Q: What are the target and the starting design?

A: The target is an endo/excinuclease amino terminal domain protein from Flavobacteriaceae, and the binder is a nanobody. The structures and all effects on binding are computed predictions rather than measurements.

Q: Here is the target sequence: MTKWYVYIMASKFDGILYIGYTNDLDSRVLEHKHKVNPKSFSARYNCDKLVYFEELEDESLASTRERQMKKWKREWKINLIEEMNPSWTELSLNWNLDIGKSRLFRK

And the starting nanobody: QVQLVESGGSLVQPGGSLRLSCAASGRTSSIFIVGWFRQAPGKEREFVAAILWHASKTNYADSAKGRFTLSRDNTKNTVYLQMNSLKPDDTAVYYCAALVPTGTFNTPEYESYWGQGTQVTVSS

In silico complex, binder last:
């Protein structure tokens, strides 16, 4: 089954936020980073780091969730980000789970 | 802070199956990746499988592909490793570990948290 994601890109810590949804988060994040559409909101405001995502079962759920989130107060969006990702770390770098080669797991 | 507790390790015959659990507690919403590792006596710890905590995306070592399945129960903060077609070479202490993002926006860093391990023995 195709999985859908709602996600938030950011320009900087506590910066400008872009909310979207997609069925291919890896490719969509790369599009934002490469500014494939240079006139888009995310390109104009340099929202090029993935700071939040959630998985949903289908497109209708993802579209609805995205619409809800776009209506939220900024504080609510920040609270959502910080529950998962309090440091606002760039999450796309480990999306492909190459952690078997990674030295990030240390005991 | 995150704490992990493994369970389900046992003695099993070759060809058998076993399900390991990794229960997370503490600030579990901040977990990004959970991985399973194993270490046999006299050998280095090796990667087995990993799952994104907030998604269903998984990755498996070659030795696990086709035999092991990693899943998460969203309601119990628990990750499961279903191990089928077990072989004597699978004998090891199995550890789960969690990666938690730390650092800053421009300098991503991660902290790891480890369980104490659970013994799996595959023997005739």
């Amino acid at each position: 089954m195709t999985k859908w994601y709602v996600y938030i890109m950011a320009s900087k810590f506590d910066g400008i936020l872009y909310i979207g949804y997609t069925n291919d988060l890896d490719s969509r994040v790369l599009e934002h980073k490469h500014k494939v559409n240079p006139k888009s909101f995310s390109a104009r405001y340099n929202c090029d780091k993935l700071v939040y995502f959630e998985e949903l079962e289908d497109e209708s759920l993802a579209s609805t969730r995205e619409r809800q989130m776009k209506k939220w107060k900024r504080e609510w969006k920040i609270n959502l980000i910080e529950e998962m990702n309090p440091s606002w770390t760039e999450l796309s770098l480990n999306w492909n789970l190459d952690i078997g080669k990674s030295r990030l797991f240390r005991k | 802070q995150v704490q992990l507790v493994e369970s389900g390790g046992s003695l099993v015959q070759p060809g058998g199956s076993l399900r390991l659990s990794c229960a997370a507690s503490g600030r579990t919403s901040s977990i990004f990746i959970v991985g399973w590792f194993r270490q046999a006596p006299g050998k280095e710890r090796e990667f087995v499988a990993a799952i994104l905590w907030h998604a269903s995306k998984t990755n498996y070592a070659d030795s696990a592909k086709g035999r092991f399945t990693l899943s998460r129960d969203n309601t119990k903060n628990t990750v499961y490793l279903q191990m089928n077609s077990l072989k004597p070479d699978d004998t090891a202490v199995y550890y789960c570990a969690a990666l938690v993002p730390t650092g800053t926006f421009n300098t991503p860093e991660y902290e790891s948290y480890w369980g104490q391990g659970t013994q799996v023995t595959v023997s005739s």

How does it sit?

A: Numbering runs sequentially along each chain, without an antibody scheme. The binder's CDR1 touches target Glu83, Phe53 and Leu91, while CDR2 lies against target Glu55, Trp95 and Leu97. CDR3 and nearby framework residues meet the target's tail, from Leu104 to Lys107. The binder's Phe105 reaches a separate patch around target Phe13 and Trp88.

Q: If S29R+L99Y were made, would you call the result a stronger or weaker binder?

A: Stronger, by prediction. In CDR1, Arg29 replaces serine's hydrogen bonds to target Glu83 with a salt bridge. In CDR3, Tyr99 gives up leucine's contact with target Leu104, but still rests on target Phe105 and adds a hydrogen bond to its backbone. Either change could explain the gain, and the pair becomes the current lead.

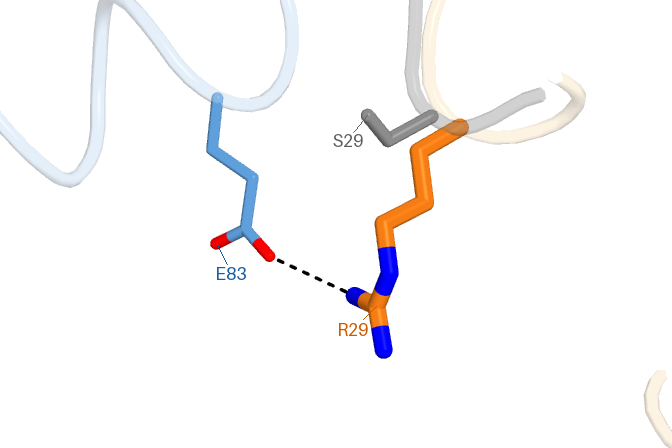
S29R beside target Glu83, with the old side chain gray, the new one orange and target residues blue. The close-ups each come from a single predicted structure, whose polar contacts are dashed; a bond that most other predictions lack is treated as absent in the text.

Q: Describe how the R29S+L52Q variant binds compared with the current lead.

A: It is predicted to bind far more weakly, with no reliable placement on the target. Ser29 was tolerated at the start, so suspicion falls on Gln52, which puts a polar amide where the binder's leucine lay against hydrophobic target Trp95 and Leu97.

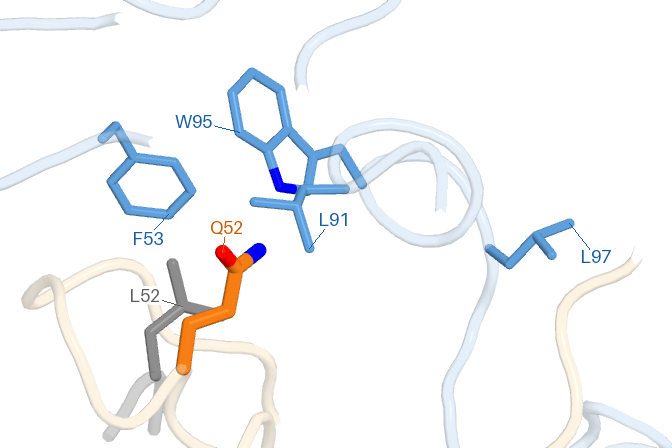
L52Q with target Phe53, Leu91, Trp95 and Leu97.

Q: Does P101D+F105H improve binding?

A: No, predicted binding declines sharply. In CDR3, Asp101 trades proline's contact with target Thr89 for hydrogen bonds to Ser87. His105 keeps target Phe13 and Trp88 but loses the rest of phenylalanine's broad patch. The pose shifts, and binder Phe32 and Ile33 leave target Phe53 and Leu97, respectively. The new polar bonds apparently cannot repay the lost packing.

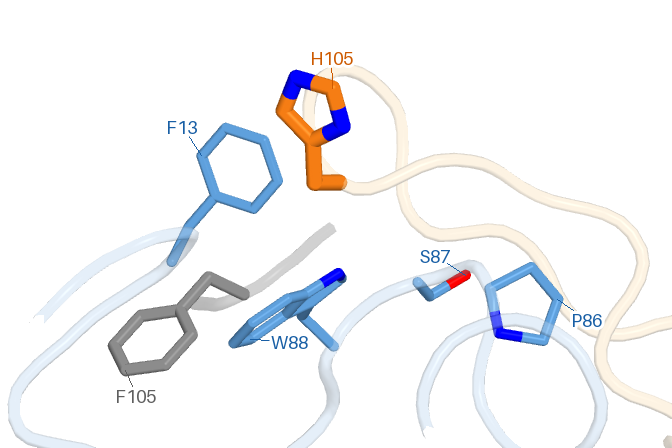
F105H with target Phe13, Pro86, Ser87 and Trp88, the old binder laid onto the new pose.

Q: Tell me if S30V compromises binding.

A: It doesn't; it is predicted to strengthen it. The binder's Ser30 only grazed target Glu83 and Met84, whereas valine settles against target Pro86. A small hydrophobic side chain plausibly suits that nonpolar ring. Val30 joins the current lead.

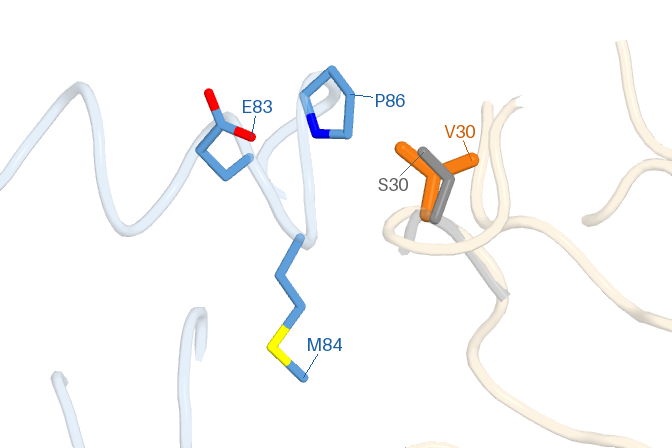
S30V with target Glu83, Met84 and Pro86.

Q: Were the binder to carry L52W+H54K+T104R, how would it fare?

A: Likely far worse than the current lead. In CDR2, Trp52 keeps target Trp95 but swaps Leu97 for Ile99, while Lys54 retains histidine's partners, target Phe53 and Met84. In CDR3, Arg104 reaches target Phe13. Binder Ile33 and Phe37 lose hydrophobic contacts, so the bulky tryptophan may disturb the fit, though no single substitution can be blamed.

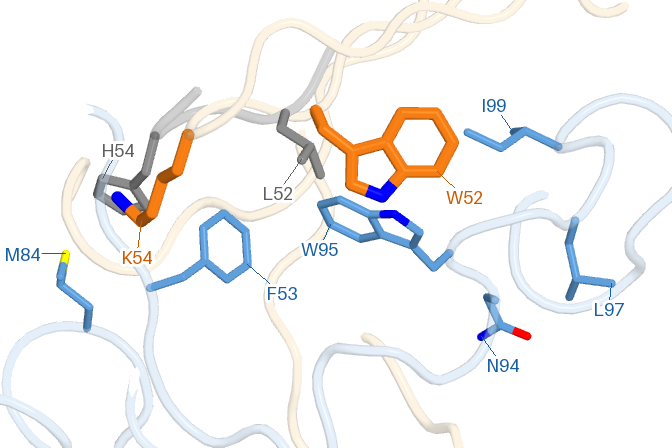
L52W and H54K with target Phe53, Met84, Trp95, Leu97 and Ile99.

Q: Would T104R+F105L+P108L make a stronger or weaker binder?

A: Stronger, the predictions say. Arg104 lies against target Phe13, where threonine merely brushed Ser87. Leu105 covers less than phenylalanine did, keeping target Lys12 and Lys49, but its backbone hydrogen-bonds to those of target Trp88 and Glu90. Leu108 keeps target Leu93 and exchanges Thr89 for Leu104. Binder Thr102 and Gly103 gain backbone hydrogen bonds too, suggesting that CDR3 fits better as a whole. All three substitutions enter the current lead.

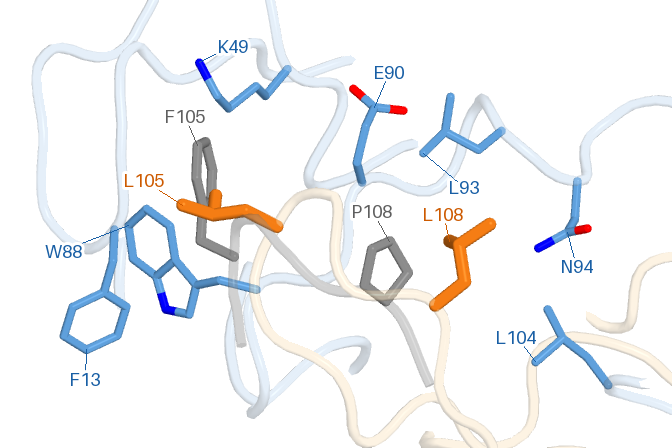
F105L and P108L with target Phe13, Lys49, Trp88, Glu90, Leu93 and Leu104.

Q: How does Y99L+R104S bind compared with the current lead?

A: Much more weakly, as modelled. Leu99 cannot make tyrosine's hydrogen bond to the backbone of target Phe105, and Ser104 no longer reaches target Phe13. The pose moves, taking binder Ile33 and Leu52 off target Leu97. Either missing contact may have helped hold the binder in place.

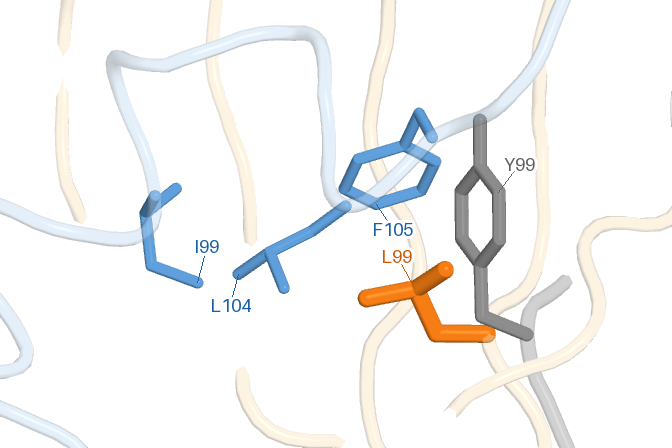
Y99L with target Ile99, Leu104 and Phe105.

Q: Is binding improved with R29Y+V30Y+G35A?

A: No, it is predicted to fall steeply, and no dependable pose emerges. Tyr29 lacks the charge for a salt bridge with target Glu83, Tyr30 is much bulkier than the valine against target Pro86, and Ala35 adds a methyl near target Ile99. Lost charge or crowding in CDR1 could be responsible.

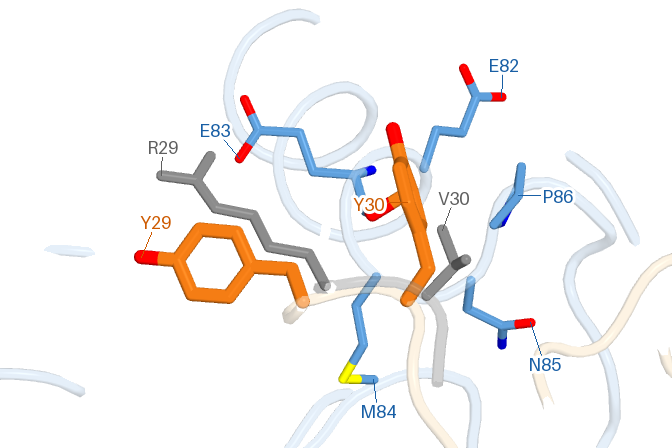
V30Y and R29Y with target residues Glu82 through Pro86.

Q: Does Y110W compromise binding?

A: Yes, binding is expected to weaken. In CDR3, Tyr110 touched target Phe105 and hydrogen-bonded to Asn94. Tryptophan contacts both, as well as target Leu104, but loses the hydrogen bond. The hydroxyl seems to be worth more here than a larger ring.

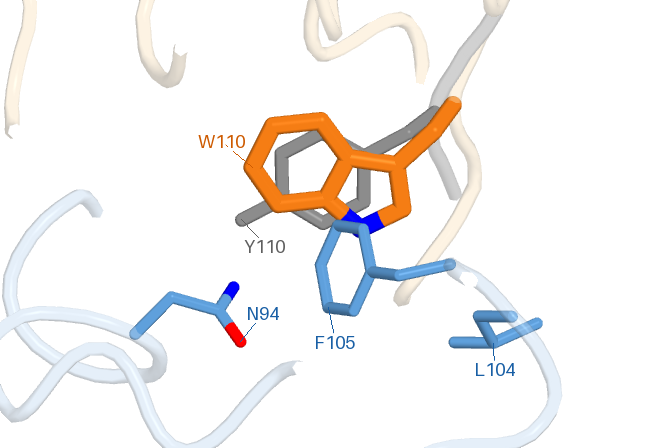
Y110W with target Asn94, Leu104 and Phe105.

Q: How would a binder carrying R104F+L108V fare?

A: Likely worse than the current lead. Binder Phe104 still meets target Phe13, but the shorter Val108 holds only target Leu93 and loses Leu104. Binder Thr102 also drops its backbone hydrogen bond to target Ser87. Reach at position 108 may matter, although the loss of arginine could contribute.

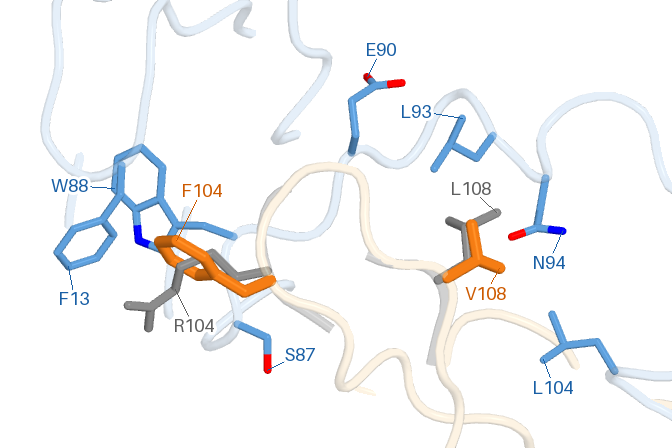
L108V and R104F with target Phe13, Ser87, Leu93 and Leu104.

Q: Would you call F32W a stronger or weaker binder?

A: Far weaker, by prediction. In CDR1, tryptophan keeps phenylalanine's contacts with target Phe53 and Leu91 and adds Met84, while framework Arg72 loses its salt bridge to target Glu55. The larger ring may nudge its neighbors, but the contacts do not fully explain so large a drop.

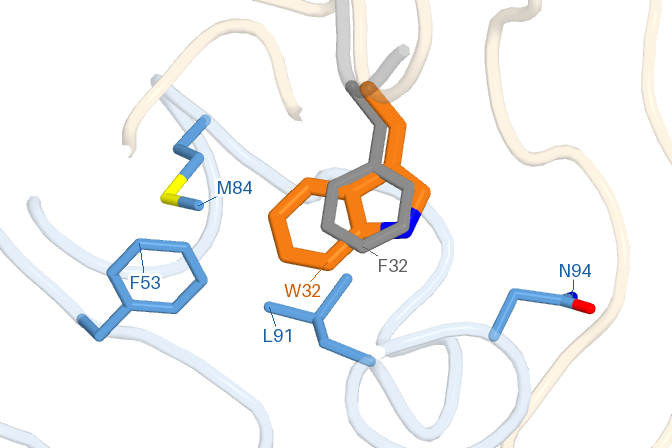
F32W with target Phe53, Met84, Leu91 and Asn94.

Q: Describe how R27T+A50L binds relative to the current lead.

A: Far more weakly in the prediction, which yields no trustworthy pose. The binder's Arg27 only skimmed target Pro86, whereas Ala50 in CDR2 sat against target Leu97 and Ile99. Leucine may be too large for that space, though its effect is not isolated.

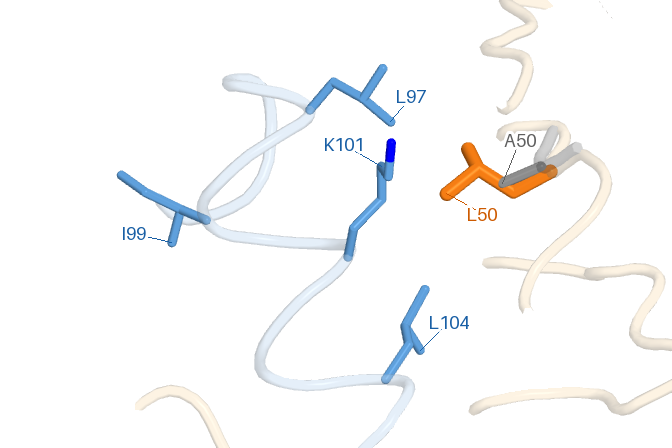
A50L with target Leu97, Ile99, Lys101 and Leu104.

Q: Does V30L+K57W+Y110F improve binding?

A: No, computed binding is much poorer, and the binder's placement is uncertain. Leu30 enlarges the side chain by target Pro86. Trp57 replaces a lysine that lay along target Trp95 and Leu97 and hydrogen-bonded to Asn96. Phe110 lacks the hydroxyl for target Asn94. Added bulk and lost polar partners are both plausible causes.

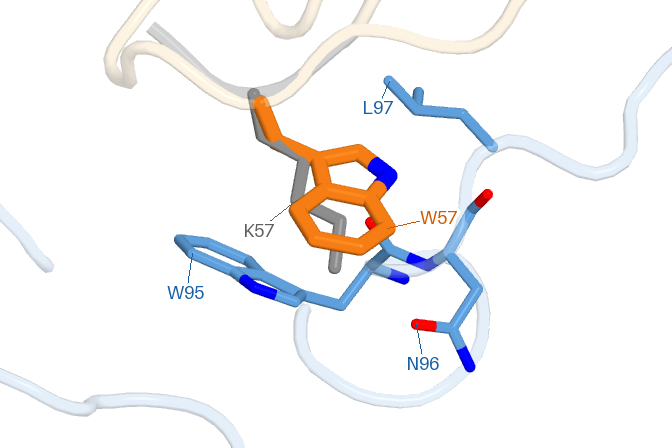
K57W with target Trp95, Asn96 and Leu97, the variant laid onto the earlier design's pose.

Q: Tell me whether I51Q+N59M compromises binding.

A: Yes, severely, according to the prediction. In CDR2, Met59 moves to target Asp98 and Ile99, giving up asparagine's hydrogen bond to the backbone of target Leu97. Ile51 hardly touched the target and Gln51 makes no lasting contact, so any harm there may come through the loop's shape. The salt bridge from binder Arg72 also disappears.

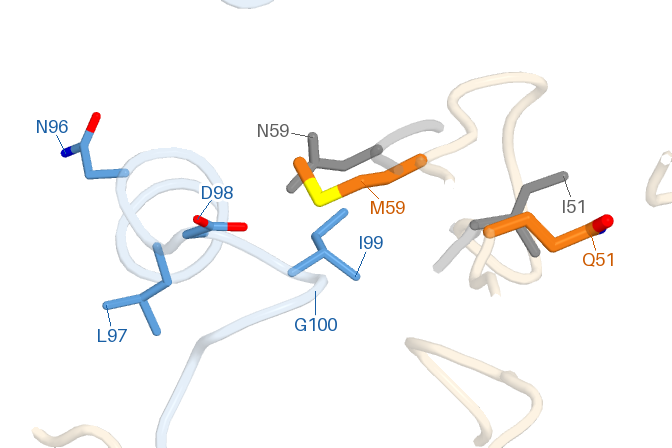
N59M and I51Q with target residues Asn96 through Gly100.

Q: Were the binder to carry Y99L+T102V+Y110F, how would it do?

A: Likely much worse than the current lead. Leu99 and Phe110 still find hydrophobic partners in the target's tail, but the hydrogen bonds to target Phe105 and Asn94 vanish. Val102 also loses threonine's backbone bond to target Ser87. New bonds form elsewhere, yet greasy contact seems a poor replacement for these polar anchors.

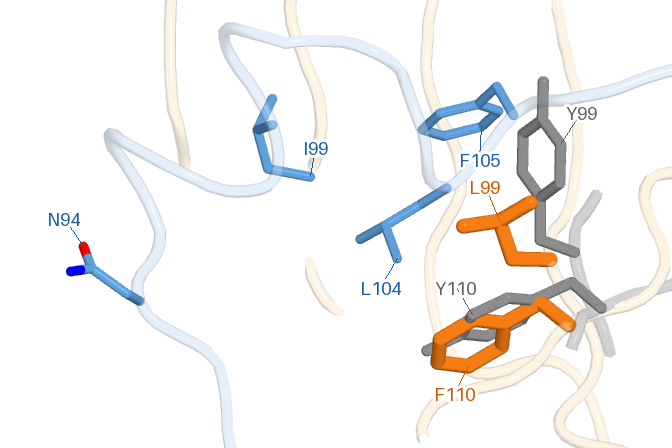
Y99L and Y110F with target Asn94, Ile99, Leu104 and Phe105.

Q: If L52D+L105F+L108P were made, would the binder be stronger or weaker?

A: Much weaker, as predicted, with no convincing pose. Phe105 and Pro108 restore the binder's starting residues, perhaps undoing the CDR3 fit. Asp52 places a charge against hydrophobic target Trp95 and Leu97, making it the likelier cause, since earlier designs docked with both of those starting residues.

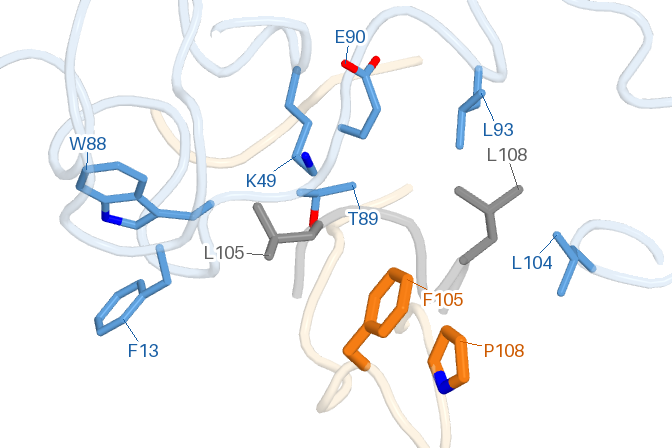
L105F and L108P with target Phe13, Lys49, Trp88, Glu90, Leu93 and Leu104, the variant laid onto the earlier design's pose.

Q: Which design is best overall?

A: The one carrying S29R+S30V+L99Y+T104R+F105L+P108L. It is predicted to bind far better than the start, with a confidently modelled interface.

Its sequence is: QVQLVESGGSLVQPGGSLRLSCAASGRTRVIFIVGWFRQAPGKEREFVAAILWHASKTNYADSAKGRFTLSRDNTKNTVYLQMNSLKPDDTAVYYCAAYVPTGRLNTLEYESYWGQGTQVTVSS

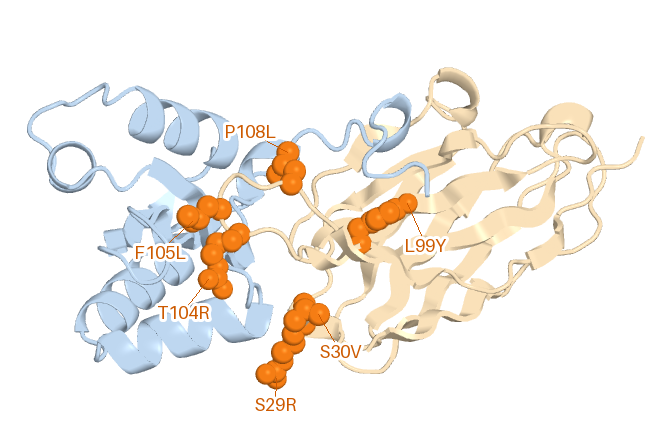
The whole final complex, with the target pale blue, the binder pale orange and side chains that differ from the start as orange spheres.

Q: What does this target want from a binder?

A: The predictions favor well-fitted hydrophobic side chains: binder Val30 on target Pro86, Phe32 on Phe53 and Leu91, and Ile33, Ala50 and Leu52 around Leu97. They also favor keeping polar anchors: binder Arg29 to target Glu83, Arg72 to Glu55, Lys57 to Asn96, Asn59 to the Leu97 backbone, Tyr99 to the Phe105 backbone and Tyr110 to Asn94. In CDR3, they prefer Arg104, Leu105 and Leu108 together, with the loop's backbone bonded along target Ser87 to Glu90.

They disfavor tryptophan at binder positions 32 and 110. Less certainly, since those substitutions came in groups, they argue against polar or bulky residues at 52, extra bulk at 30 and 50, and trading hydrogen bonds for hydrophobic contact.